# An antibody Fv against the biofilm growth-associated repressor

The target is the bacterial biofilm growth-associated repressor: MIETESAAEMLKAFSHPTRLSILQELLAGPKCVTDLEELLPVRQANLSQHLCVLRNANLVDFAQEGALRCYYLARPRLVGDMLKLLGREEPVIKRSPAQLKADKQRLEKARQRQAGSNSQTQHSPCKSSST

The starting Fv, numbered sequentially along each chain, is: VH: QVQLQESGPGLVKPSQTLSLSCTVSGGSVDEFGARWSWIRQYPGKGLEWIGYIVLGVLTRYNPSLKSRITISQHTSENQFSLKLNSVTVADTAVYYCARHRFEMGLWSMLDIWGQGTMVTVSS VL: QSVLTQPPSASGSPGQSVTISCTGTSSDGRKFFGISWYQHHPGKAPKLIISERNSRISGVPDRFSGSKSGNTASLTVSGLQAEDEAEYYCSSFTRGSITVFGGGTKLTVL

This is the structural model for those sequences.
């Protein structure tokens, strides 16, 4: 059972191409702000804003390395698992009206057979007069 | 105490795919803080880094080999693997798997190595 | 391109000290996190001996030491013994998240 409100807030932090790219880079190890600026096609002011969003969501944090802030994953298992799920290829399931109609007919037949089978099985007085 | 063991064929024909596995024992291939790495040494030359995988999701490859490399994680077997396509005699080397640890304040340690497996590319 | 440069060979007599240098350069402006050192005896697996913080790894004799000055790291082997004859590699992790090895130094004990 997930807490839907808190899960939605965390998912908002993932919901940006730049923030996903930051998280992917940090899977390979900590990076200082200047490293991220070199690796990502993002302006410095925007990078600071994205890191703030990720930190407020407790997905990243930083430590001082000399004069620079160096970021690391605060929840590396969660981030790794989320990125694995987002990279999963699954075909989109589509049903035609004809397939839906056919499925409905099959379910109705199965219901009729189940009802008939239960009726015959439950009305077996021979079970009580058995030997 | 984590141990690593390479396995795979010692002889591969030119133009084929080299496939190696590394079995992790005493630890988990799916543990964070490790880059599960492949390194090789061509006869008479130095060590060359091939690539690594982290958590089965992030790969990084040597740019000079990138187009031919696939590194994969097989969590249920506690293994990771290397595939190198379109091999030539230049790919003849001893291949090592290694654990590349990182943590706060220590970004890079290849602290555990397999014993290595010799792969010869020959007709 | 990031490059770690080592001398191809070094030598010393038993009981003496030898120092192997490793100098980092980068053509693309990327920086290294730090330099670590590996000992490789033929037929065996390479072995991490000095961390990027210049600390000896547990079980490594205290005659091995690492230091750094500017962009040059140094491995010093004092009290040289025959068993120290091996190949020595420096290595670093770049800030672009790839690994680089130096070309290696063959240490000969005379």
């Amino acid at each position: 059972m997930i807490e839907t409100e808190s899960a939605a807030e965390m998912l908002k932090a993932f919901s940006h191409p730049t923030r996903l790219s930051i998280l992917q880079e940090l899977l390979a190890g900590p990076k200082c702000v200047t490293d991220l600026e070199e690796l990502l096609p993002v302006r410095q002011a925007n990078l600071s804003q994205h890191l703030c969003v990720l930190r407020n969501a407790n997905l990243v944090d930083f430590a001082q390395e000399g004069a620079l802030r160096c970021y690391y994953l605060a929840r590396p298992r969660l981030v790794g698992d989320m990125l694995k799920l987002l990279g999963r290829e699954e075909p989109v399931i589509k049903r035609s009206p004809a397939q839906l109609k056919a499925d409905k007919q099959r379910l109705e037949k199965a219901r009729q057979r189940q009802a008939g089978s239960n009726s015959q099985t439950q009305h077996s007085p021979c079970k009580s007069s058995s030997t | 105490q984590v141990q690593l063991q390479e396995s795979g064929p010692g002889l591969v024909k030119p133009s084929q795919t080299l496939s190696l596995s590394c079995t992790v024992s005493g630890g988990s291939v799916d543990e964070f803080g490790a880059r599960w790495s492949w390194i090789r040494q061509y006869p008479g030359k130095g060590l060359e880094w091939i690539g690594y995988i982290v958590l089965g999701v992030l790969t990084r490859y040597n740019p000079s080999l990138k187009s031919r490399i696939t590194i994969s994680q097989h969590t249920s077997e506690n293994q990771f693997s290397l595939k190198l396509n379109s091999v030539t005699v230049a790919d003849t080397a001893v291949y090592y798997c290694a654990r590349h640890r990182f943590e706060m304040g220590l970004w890079s340690m290849l602290d555990i190595w397999g014993q290595g497996t010799m792969v010869t590319v020959s007709s | 391109q990031s490059v770690l440069t080592q001398p191809p060979s070094a030598s010393g007599s038993p009981g003496q000290s030898v120092t192997i240098s490793c100098t980092g350069t980068s053509s693309d402006g990327r920086k290294f996190f730090g330099i670590s050192w590996y000992q490789h005896h033929p037929g065996k697996a390479p072995k991490l001996i000095i961390s990027e913080r210049n600390s000896r790894i547990s079980g490594v004799p205290d005659r091995f030491s690492g230091s750094k000055s500017g962009n040059t790291a140094s491995l010093t082997v004092s009290g040289l013994q025959a068993e120290d004859e091996a190949e020595y590699y420096c290595s670093s992790f770049t800030r672009g998240s790839i690994t680089v090895f130096g070309g290696g130094t063959k240490l000969t004990v005379l």

Every structure and outcome described here is a computational prediction, and none is a laboratory measurement.

## The heavy chain around target Ala28

Step 1 introduces heavy-chain Arg35Asn/Phe102Tyr/Met104Glu, and the modelled interface deteriorates. Asn35 keeps the hydrogen bond that arginine makes to the backbone of target Ala28, and Tyr102 adds another. Glu104, however, gives up methionine's packing against target Tyr72. The pose shifts, and heavy-chain Asp30 loses its hold on target Arg77. The added hydrogen bond apparently cannot repay these losses, so the starting design remains the current lead.

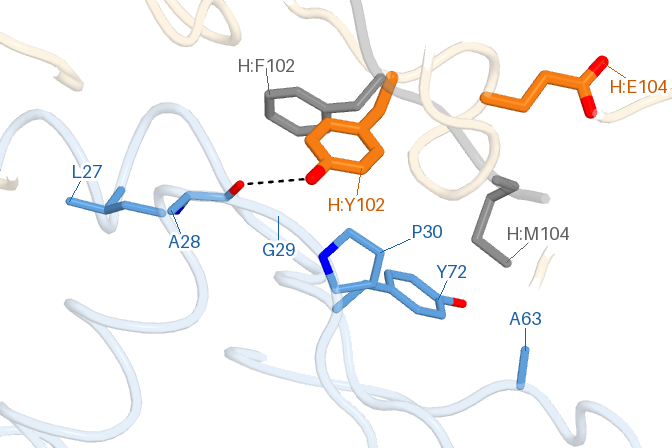
Heavy-chain Phe102Tyr/Met104Glu near target Ala28, Pro30 and Tyr72, with old side chains in gray, new ones in orange and target residues in blue. These views use one predicted model apiece and draw its polar contacts as dashes; the text follows the consensus of the predictions, so the two can differ.

Step 2, heavy-chain Phe32Leu/Tyr52Phe/Leu58Lys, is predicted to be strongly deleterious. In the current lead, Phe32 rests against target Leu73 and Pro76, Leu58 covers target Leu27 and Ala28, and Tyr52 grazes the same alanine. The variant has no reliable placement, so its contacts are unknown. A smaller side chain and a new charge plausibly suit these nonpolar patches less well.

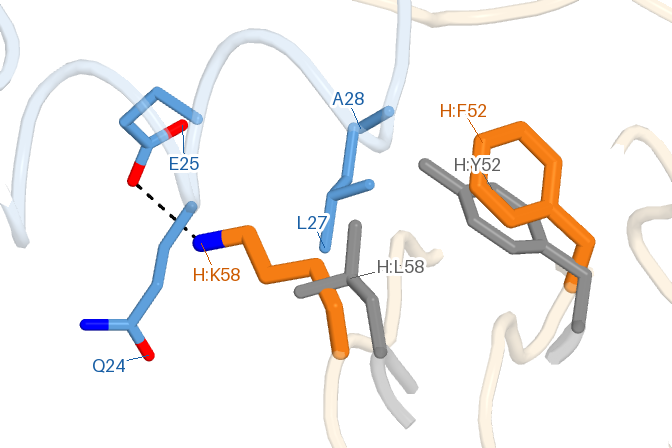
Heavy-chain Leu58Lys/Tyr52Phe beside target Gln24, Glu25, Leu27 and Ala28.

## Around target Asp35, Lys84 and Lys31

In step 3, heavy-chain Phe32Tyr/Leu55Ile with light-chain Arg95Tyr is predicted to diminish binding sharply. No dependable pose emerges. Leu55 originally forms a backbone hydrogen bond with target Lys84, while Arg95 forms a salt bridge with target Asp35. Tyrosine cannot reproduce that charge pairing, which may account for part of the loss.

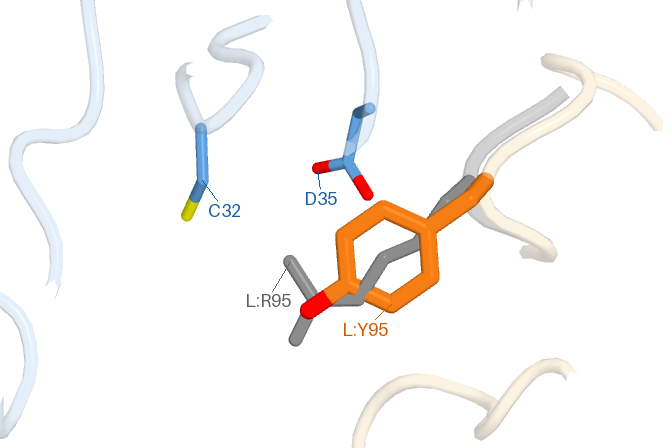
Light-chain Arg95Tyr near target Cys32 and Asp35, with the variant superimposed on the earlier pose.

Step 4 combines heavy-chain Tyr52Lys/Val57Leu/Leu58Ile with light-chain Arg30Ile, and the modelled interface deteriorates severely. In the current lead, Val57 lies against target Lys84 and Leu58 against target Leu27 and Ala28, while Tyr52 and Arg30 make only glancing contacts. The variant cannot be placed with confidence. Altered aliphatic shapes or the charge changes could be responsible.

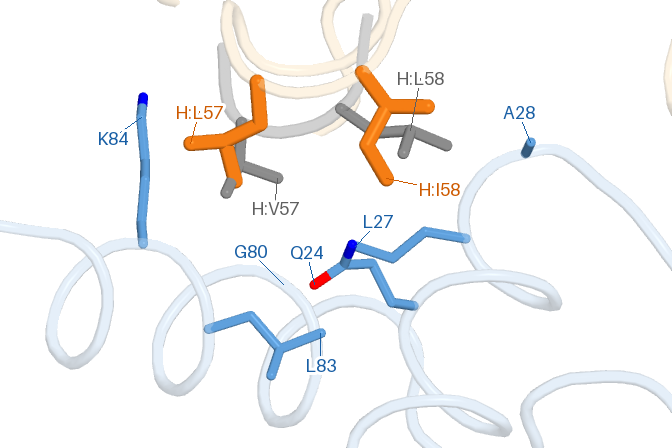
Heavy-chain Val57Leu/Leu58Ile with target Leu27, Ala28, Leu83 and Lys84.

With heavy-chain Phe32Tyr/Gly105Ser and light-chain Ser97Asp in step 5, the modelled interface improves. Tyr32 preserves the ring's packing against target Leu73 and Pro76 and also reaches target Leu27. Asp97 turns a hydrogen bond with target Lys31 into a salt bridge, while Ser105 only brushes target Pro30. Elsewhere, heavy-chain Val54 settles against target Ala28 and heavy-chain Leu106 against target Pro30 and Glu65. Some contacts lapse, including the salt bridge from heavy-chain Asp30 to target Arg77, but broader packing and the new charge pair seem to outweigh them. All three mutations pass into the current lead.

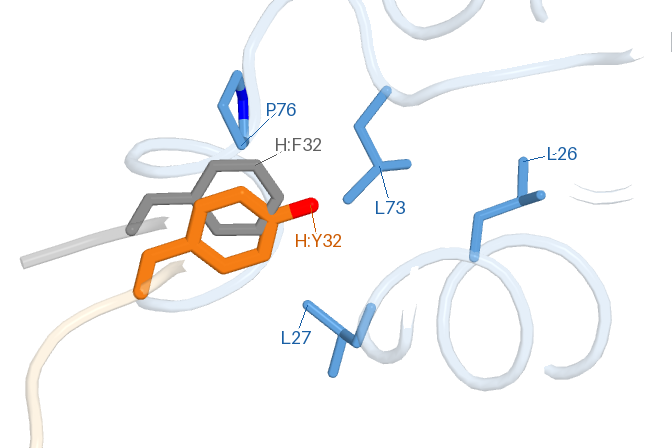
Heavy-chain Phe32Tyr among target Leu26, Leu27, Leu73 and Pro76.

## The target loop at Gly29 and Pro30, and its flanks

Step 6, heavy-chain Arg60Val/Phe102Gln with light-chain Arg95Thr, is predicted to be deleterious. Gln102 hydrogen-bonds to the backbone of target Pro30 but leaves target Ala28, and the pose moves. Val60 forfeits a salt bridge to target Glu25, and Thr95 forfeits one to target Glu38, the partner of Arg95 in the current lead. Leaving these acids without their arginines probably costs more than the glutamine gains.

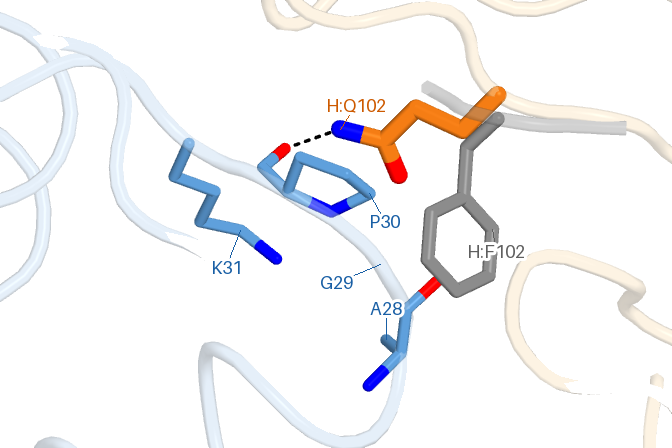
Heavy-chain Phe102Gln beside target Ala28 through Lys31, with the old binder superimposed on the new pose.

Heavy-chain Asp30Trp/Phe102Tyr and light-chain Asp97Tyr, tested in step 7, are predicted to diminish binding greatly. Trp30 exchanges a salt bridge to target Lys84 for packing against target Arg77. Tyr97 abandons target Lys31 and hydrogen-bonds to target Glu25. Tyr102 stays on the loop, but in the shifted pose heavy-chain Arg35, Tyr52 and Val54 lose interactions with target Ala28. Bulky aromatics appear to be poor substitutes for carboxylates facing these lysines.

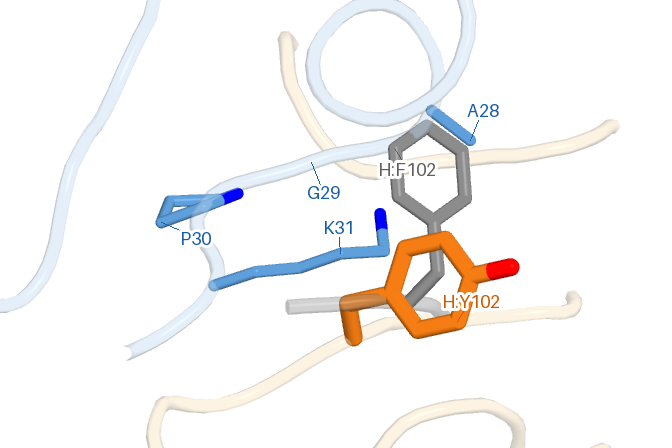
Heavy-chain Phe102Tyr near target Ala28 through Lys31, with the old binder overlaid on the new pose.

Step 8 makes heavy-chain Arg35Thr/Leu55Ile/Met104Leu, and the modelled interface deteriorates markedly. Beforehand, Arg35 hydrogen-bonds to the backbone of target Ala28, Met104 leans on target Tyr72, and Leu55 makes only marginal contacts. Threonine may be too short to reach that backbone, although the variant's pose is too uncertain to show this.

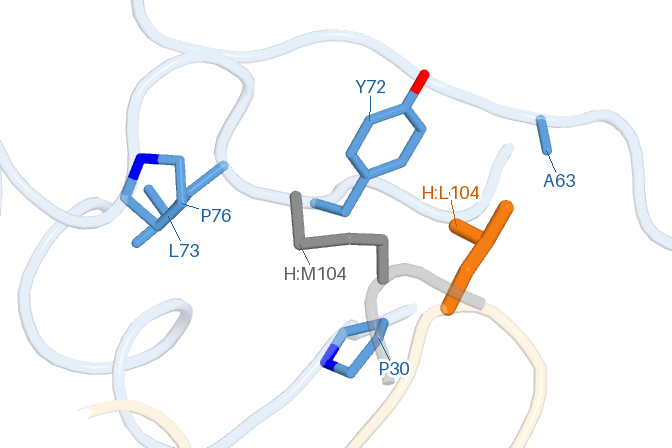
Heavy-chain Met104Leu near target Pro30, Ala63 and Tyr72.

For step 9, heavy-chain Tyr52Ile/Val54Met with light-chain Asp97Tyr, the predicted effect is strongly deleterious. In the current lead, Tyr52 and Val54 both press on target Ala28, and Asp97 pairs with target Lys31. The variant finds no well-defined pose, perhaps because it reshapes that close packing while removing the charge pair.

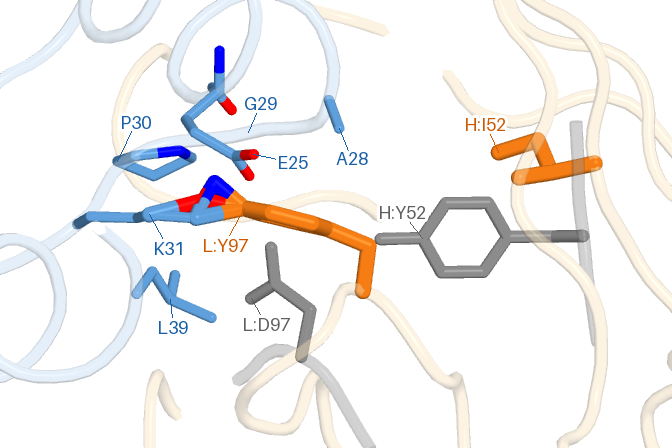
Light-chain Asp97Tyr and heavy-chain Tyr52Ile with target Glu25, Ala28 and Lys31.

## The target helices bearing Arg77 and Leu27

Step 10, heavy-chain Tyr32Asn/Tyr52Lys/Phe102Leu/Met104Leu, is predicted to diminish binding. Asn32 and Lys52 replace aromatic packing with hydrogen bonds to the target backbone, at Arg77 and Ala28 respectively. The binder shifts, Leu102 makes no lasting contact, and Leu104 only skims target Tyr72. The polar gains seem insufficient to offset the lost nonpolar contact.

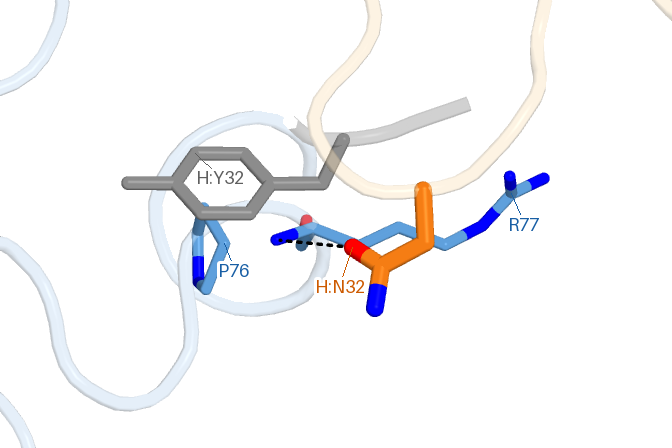
Heavy-chain Tyr32Asn beside target Pro76 and Arg77, with the old binder superimposed on the new pose.

Step 11, heavy-chain Asp30Thr/Tyr32Pro/Tyr52Phe/Leu55Met, is predicted to be beneficial. Pro32 gives up target Leu27 and Leu73 to sit against target Pro76 and Arg77. Met55 lies on target Gly80, which leucine only grazes, and heavy-chain Val57 gains contact with target Leu83. Glycine leaves an open spot on a helix surface, and flexible methionine may fit it well. Phe52 maintains the packing against target Ala28 without a hydroxyl. Although Thr30 loses the salt bridge to target Lys84, the four mutations together become part of the current lead.

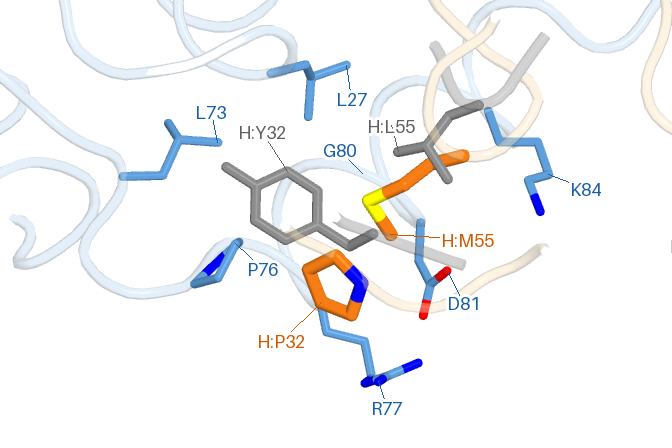
Heavy-chain Tyr32Pro/Leu55Met along target Pro76, Arg77, Gly80 and Lys84.

When step 12 introduces heavy-chain Met55Leu/Leu58Lys/Met104Glu and light-chain Arg95Ser, the modelled interface deteriorates sharply. In an altered pose, Leu55 contacts target Leu27 instead of Gly80. Lys58 gains a salt bridge to target Glu25 but leaves target Leu27 and Ala28, and Glu104 scarcely reaches target Tyr72. Ser95 trades the salt bridge with target Glu38 for a hydrogen bond to target Asp35. The result suggests that a new ion pair is of little help when established packing and another ion pair are lost.

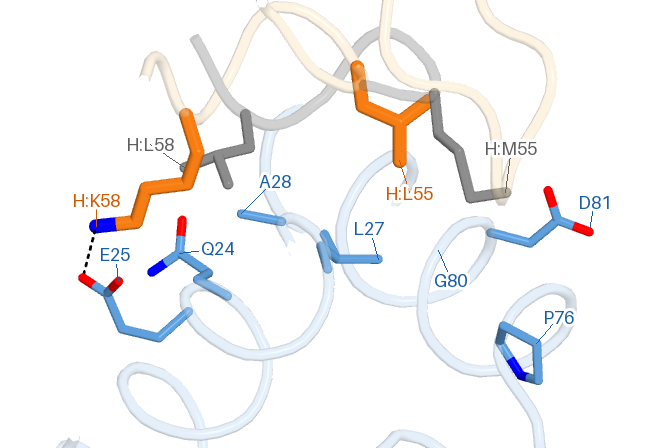
Heavy-chain Met55Leu/Leu58Lys near target Gln24, Glu25, Leu27 and Gly80.

Heavy-chain Phe52Ala/Met55Trp/Leu58Phe, in step 13, is predicted to be highly deleterious. Ala52 no longer reaches target Ala28. Trp55 keeps target Gly80 and adds Leu27, while Phe58 moves off target Ala28 toward Gln24. The pose changes, separating heavy-chain Val54 and Val57 from target Leu27 and heavy-chain Pro32 from target Pro76. The larger rings may make their contacts by displacing their neighbors.

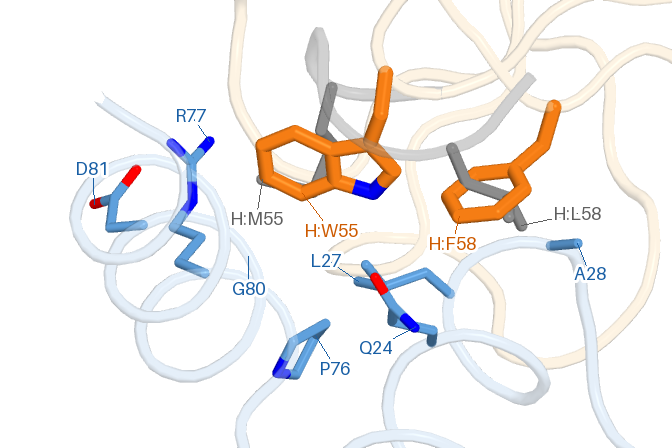
Heavy-chain Met55Trp/Leu58Phe with target Gln24, Leu27, Ala28 and Gly80.

Step 14 pairs heavy-chain Pro32Ser/Arg60Phe with light-chain Phe33Gln and is predicted to diminish binding substantially. No trustworthy pose results. Serine offers less nonpolar surface than proline to target Pro76 and Arg77, and Phe60 cannot form a salt bridge with target Glu25, so either could contribute. Light-chain Phe33 has no persistent target contact that would explain an effect.

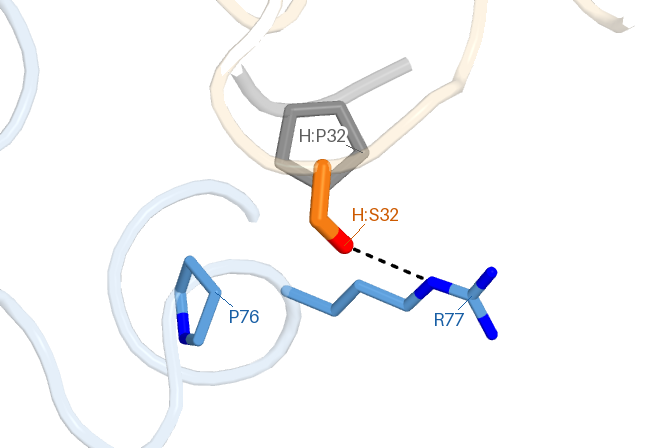
Heavy-chain Pro32Ser beside target Pro76 and Arg77.

With heavy-chain Pro32Gln/Phe52Ser/Phe102Ile and light-chain Gly96Ile in step 15, the modelled interface deteriorates greatly. Gln32 retains target Arg77 but not Pro76. Ser52 loses target Ala28, Ile102 only brushes target Ala28 and Gly29, and Ile96 loses glycine's faint contact with target Leu39. The binder shifts, and the salt bridge from light-chain Arg95 to target Glu38 breaks. Removing both rings from around target Ala28 is a plausible contributor.

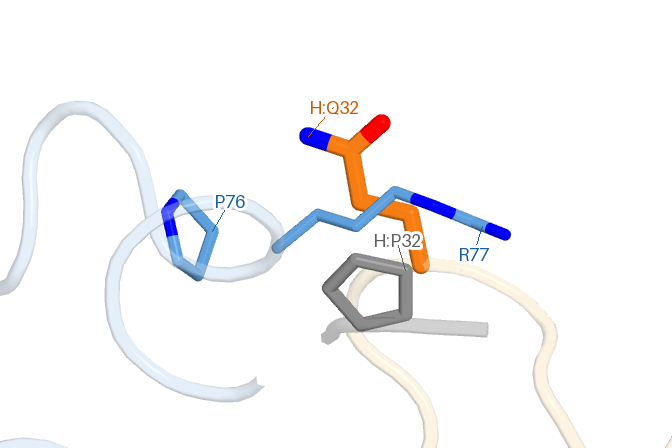
Heavy-chain Pro32Gln near target Pro76 and Arg77, with the old binder overlaid on the new pose.

## Target Ala28 and the charged margins

Step 16, heavy-chain Arg35Asn/Phe102Tyr with light-chain Arg95Ser, is predicted to be deleterious. Asn35 preserves the hydrogen bond to the backbone of target Ala28, and Tyr102 extends its packing to target Pro30. Ser95 loses the salt bridge and packing with target Glu38, and heavy-chain Val57 leaves target Leu83. The missing charge pair is a likely cost, but the same heavy-chain pair also appears in unfavorable step 1 and may carry a penalty of its own.

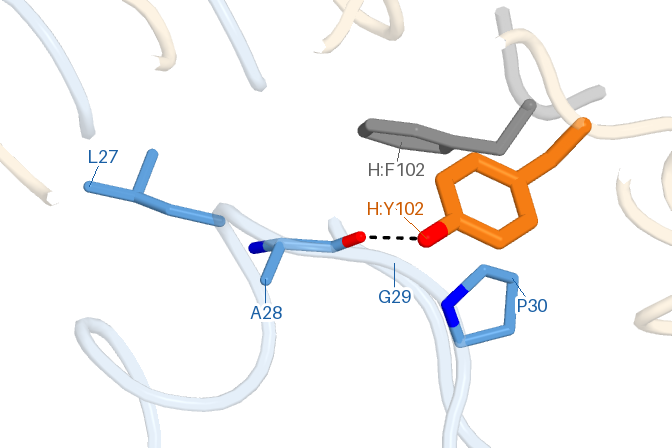
Heavy-chain Phe102Tyr beside target Leu27, Ala28, Gly29 and Pro30.

In step 17, heavy-chain Thr30Asp/Met104Arg with light-chain Lys31Tyr is predicted to boost binding. Where threonine only grazes target Arg77, the restored Asp30 forms a backbone hydrogen bond with it and salt bridges to both it and target Lys84. These attractions probably outweigh the nearby like charge of target Asp81. Arg104 keeps the packing against target Tyr72, as a long cationic side chain can against an aromatic ring, while Tyr31 lightly touches target Thr34 and Asp35. Heavy-chain Leu106 gains target Cys32, and light-chain Arg95 adds a salt bridge to target Asp35. All three mutations are retained.

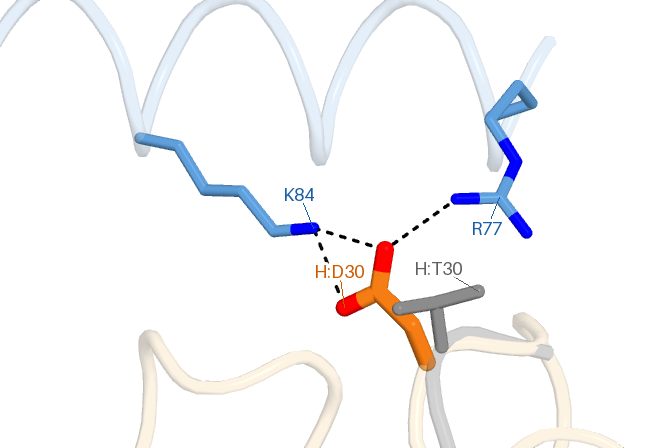
Heavy-chain Thr30Asp with target Arg77 and Lys84.

## The interface as a whole

The best design accumulates steps 5, 11 and 17, and its modelled interface is confidently placed and much improved over the start. Its net changes are heavy-chain Phe32Pro/Tyr52Phe/Leu55Met/Met104Arg/Gly105Ser and light-chain Lys31Tyr/Ser97Asp.

Its sequence is: VH: QVQLQESGPGLVKPSQTLSLSCTVSGGSVDEPGARWSWIRQYPGKGLEWIGFIVMGVLTRYNPSLKSRITISQHTSENQFSLKLNSVTVADTAVYYCARHRFERSLWSMLDIWGQGTMVTVSS VL: QSVLTQPPSASGSPGQSVTISCTGTSSDGRYFFGISWYQHHPGKAPKLIISERNSRISGVPDRFSGSKSGNTASLTVSGLQAEDEAEYYCSSFTRGDITVFGGGTKLTVL

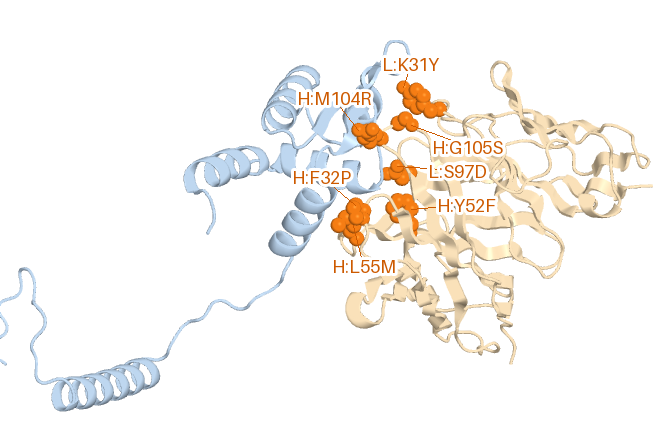
The whole final complex, with the target in pale blue, the binder in pale orange and side chains that differ from the start as orange spheres.

Because every step changes several residues, preferences at single positions are inferences. The predictions favor a closely fitted nonpolar center over target Leu27, Ala28 and Gly29, made of aromatic rings at heavy-chain 52 and 102 and the aliphatic heavy-chain Val54, Val57 and Leu58. Heavy-chain Arg35 supplies a hydrogen bond to the target backbone there. Around this center, heavy-chain Pro32 meets target Pro76, flexible heavy-chain Met55 covers target Gly80, and heavy-chain Leu106 rests on target Pro30, Cys32 and Glu65. A long side chain at heavy-chain 104, methionine or arginine, suits target Tyr72.

At the margins, the predictions favor complementary charges. Heavy-chain Asp30 faces target Arg77 and Lys84, although threonine is tolerated there, and light-chain Asp97 faces target Lys31. Heavy-chain Arg60 pairs with target Glu25, and light-chain Arg95 with target Asp35 and Glu38.

The predictions disfavor combinations that remove those two arginines, replace heavy-chain Arg35, Leu58 or Phe102, take the ring from heavy-chain 52, or put glutamate at heavy-chain 104. In these models, a new hydrogen bond or salt bridge is most promising when the central packing stays in place.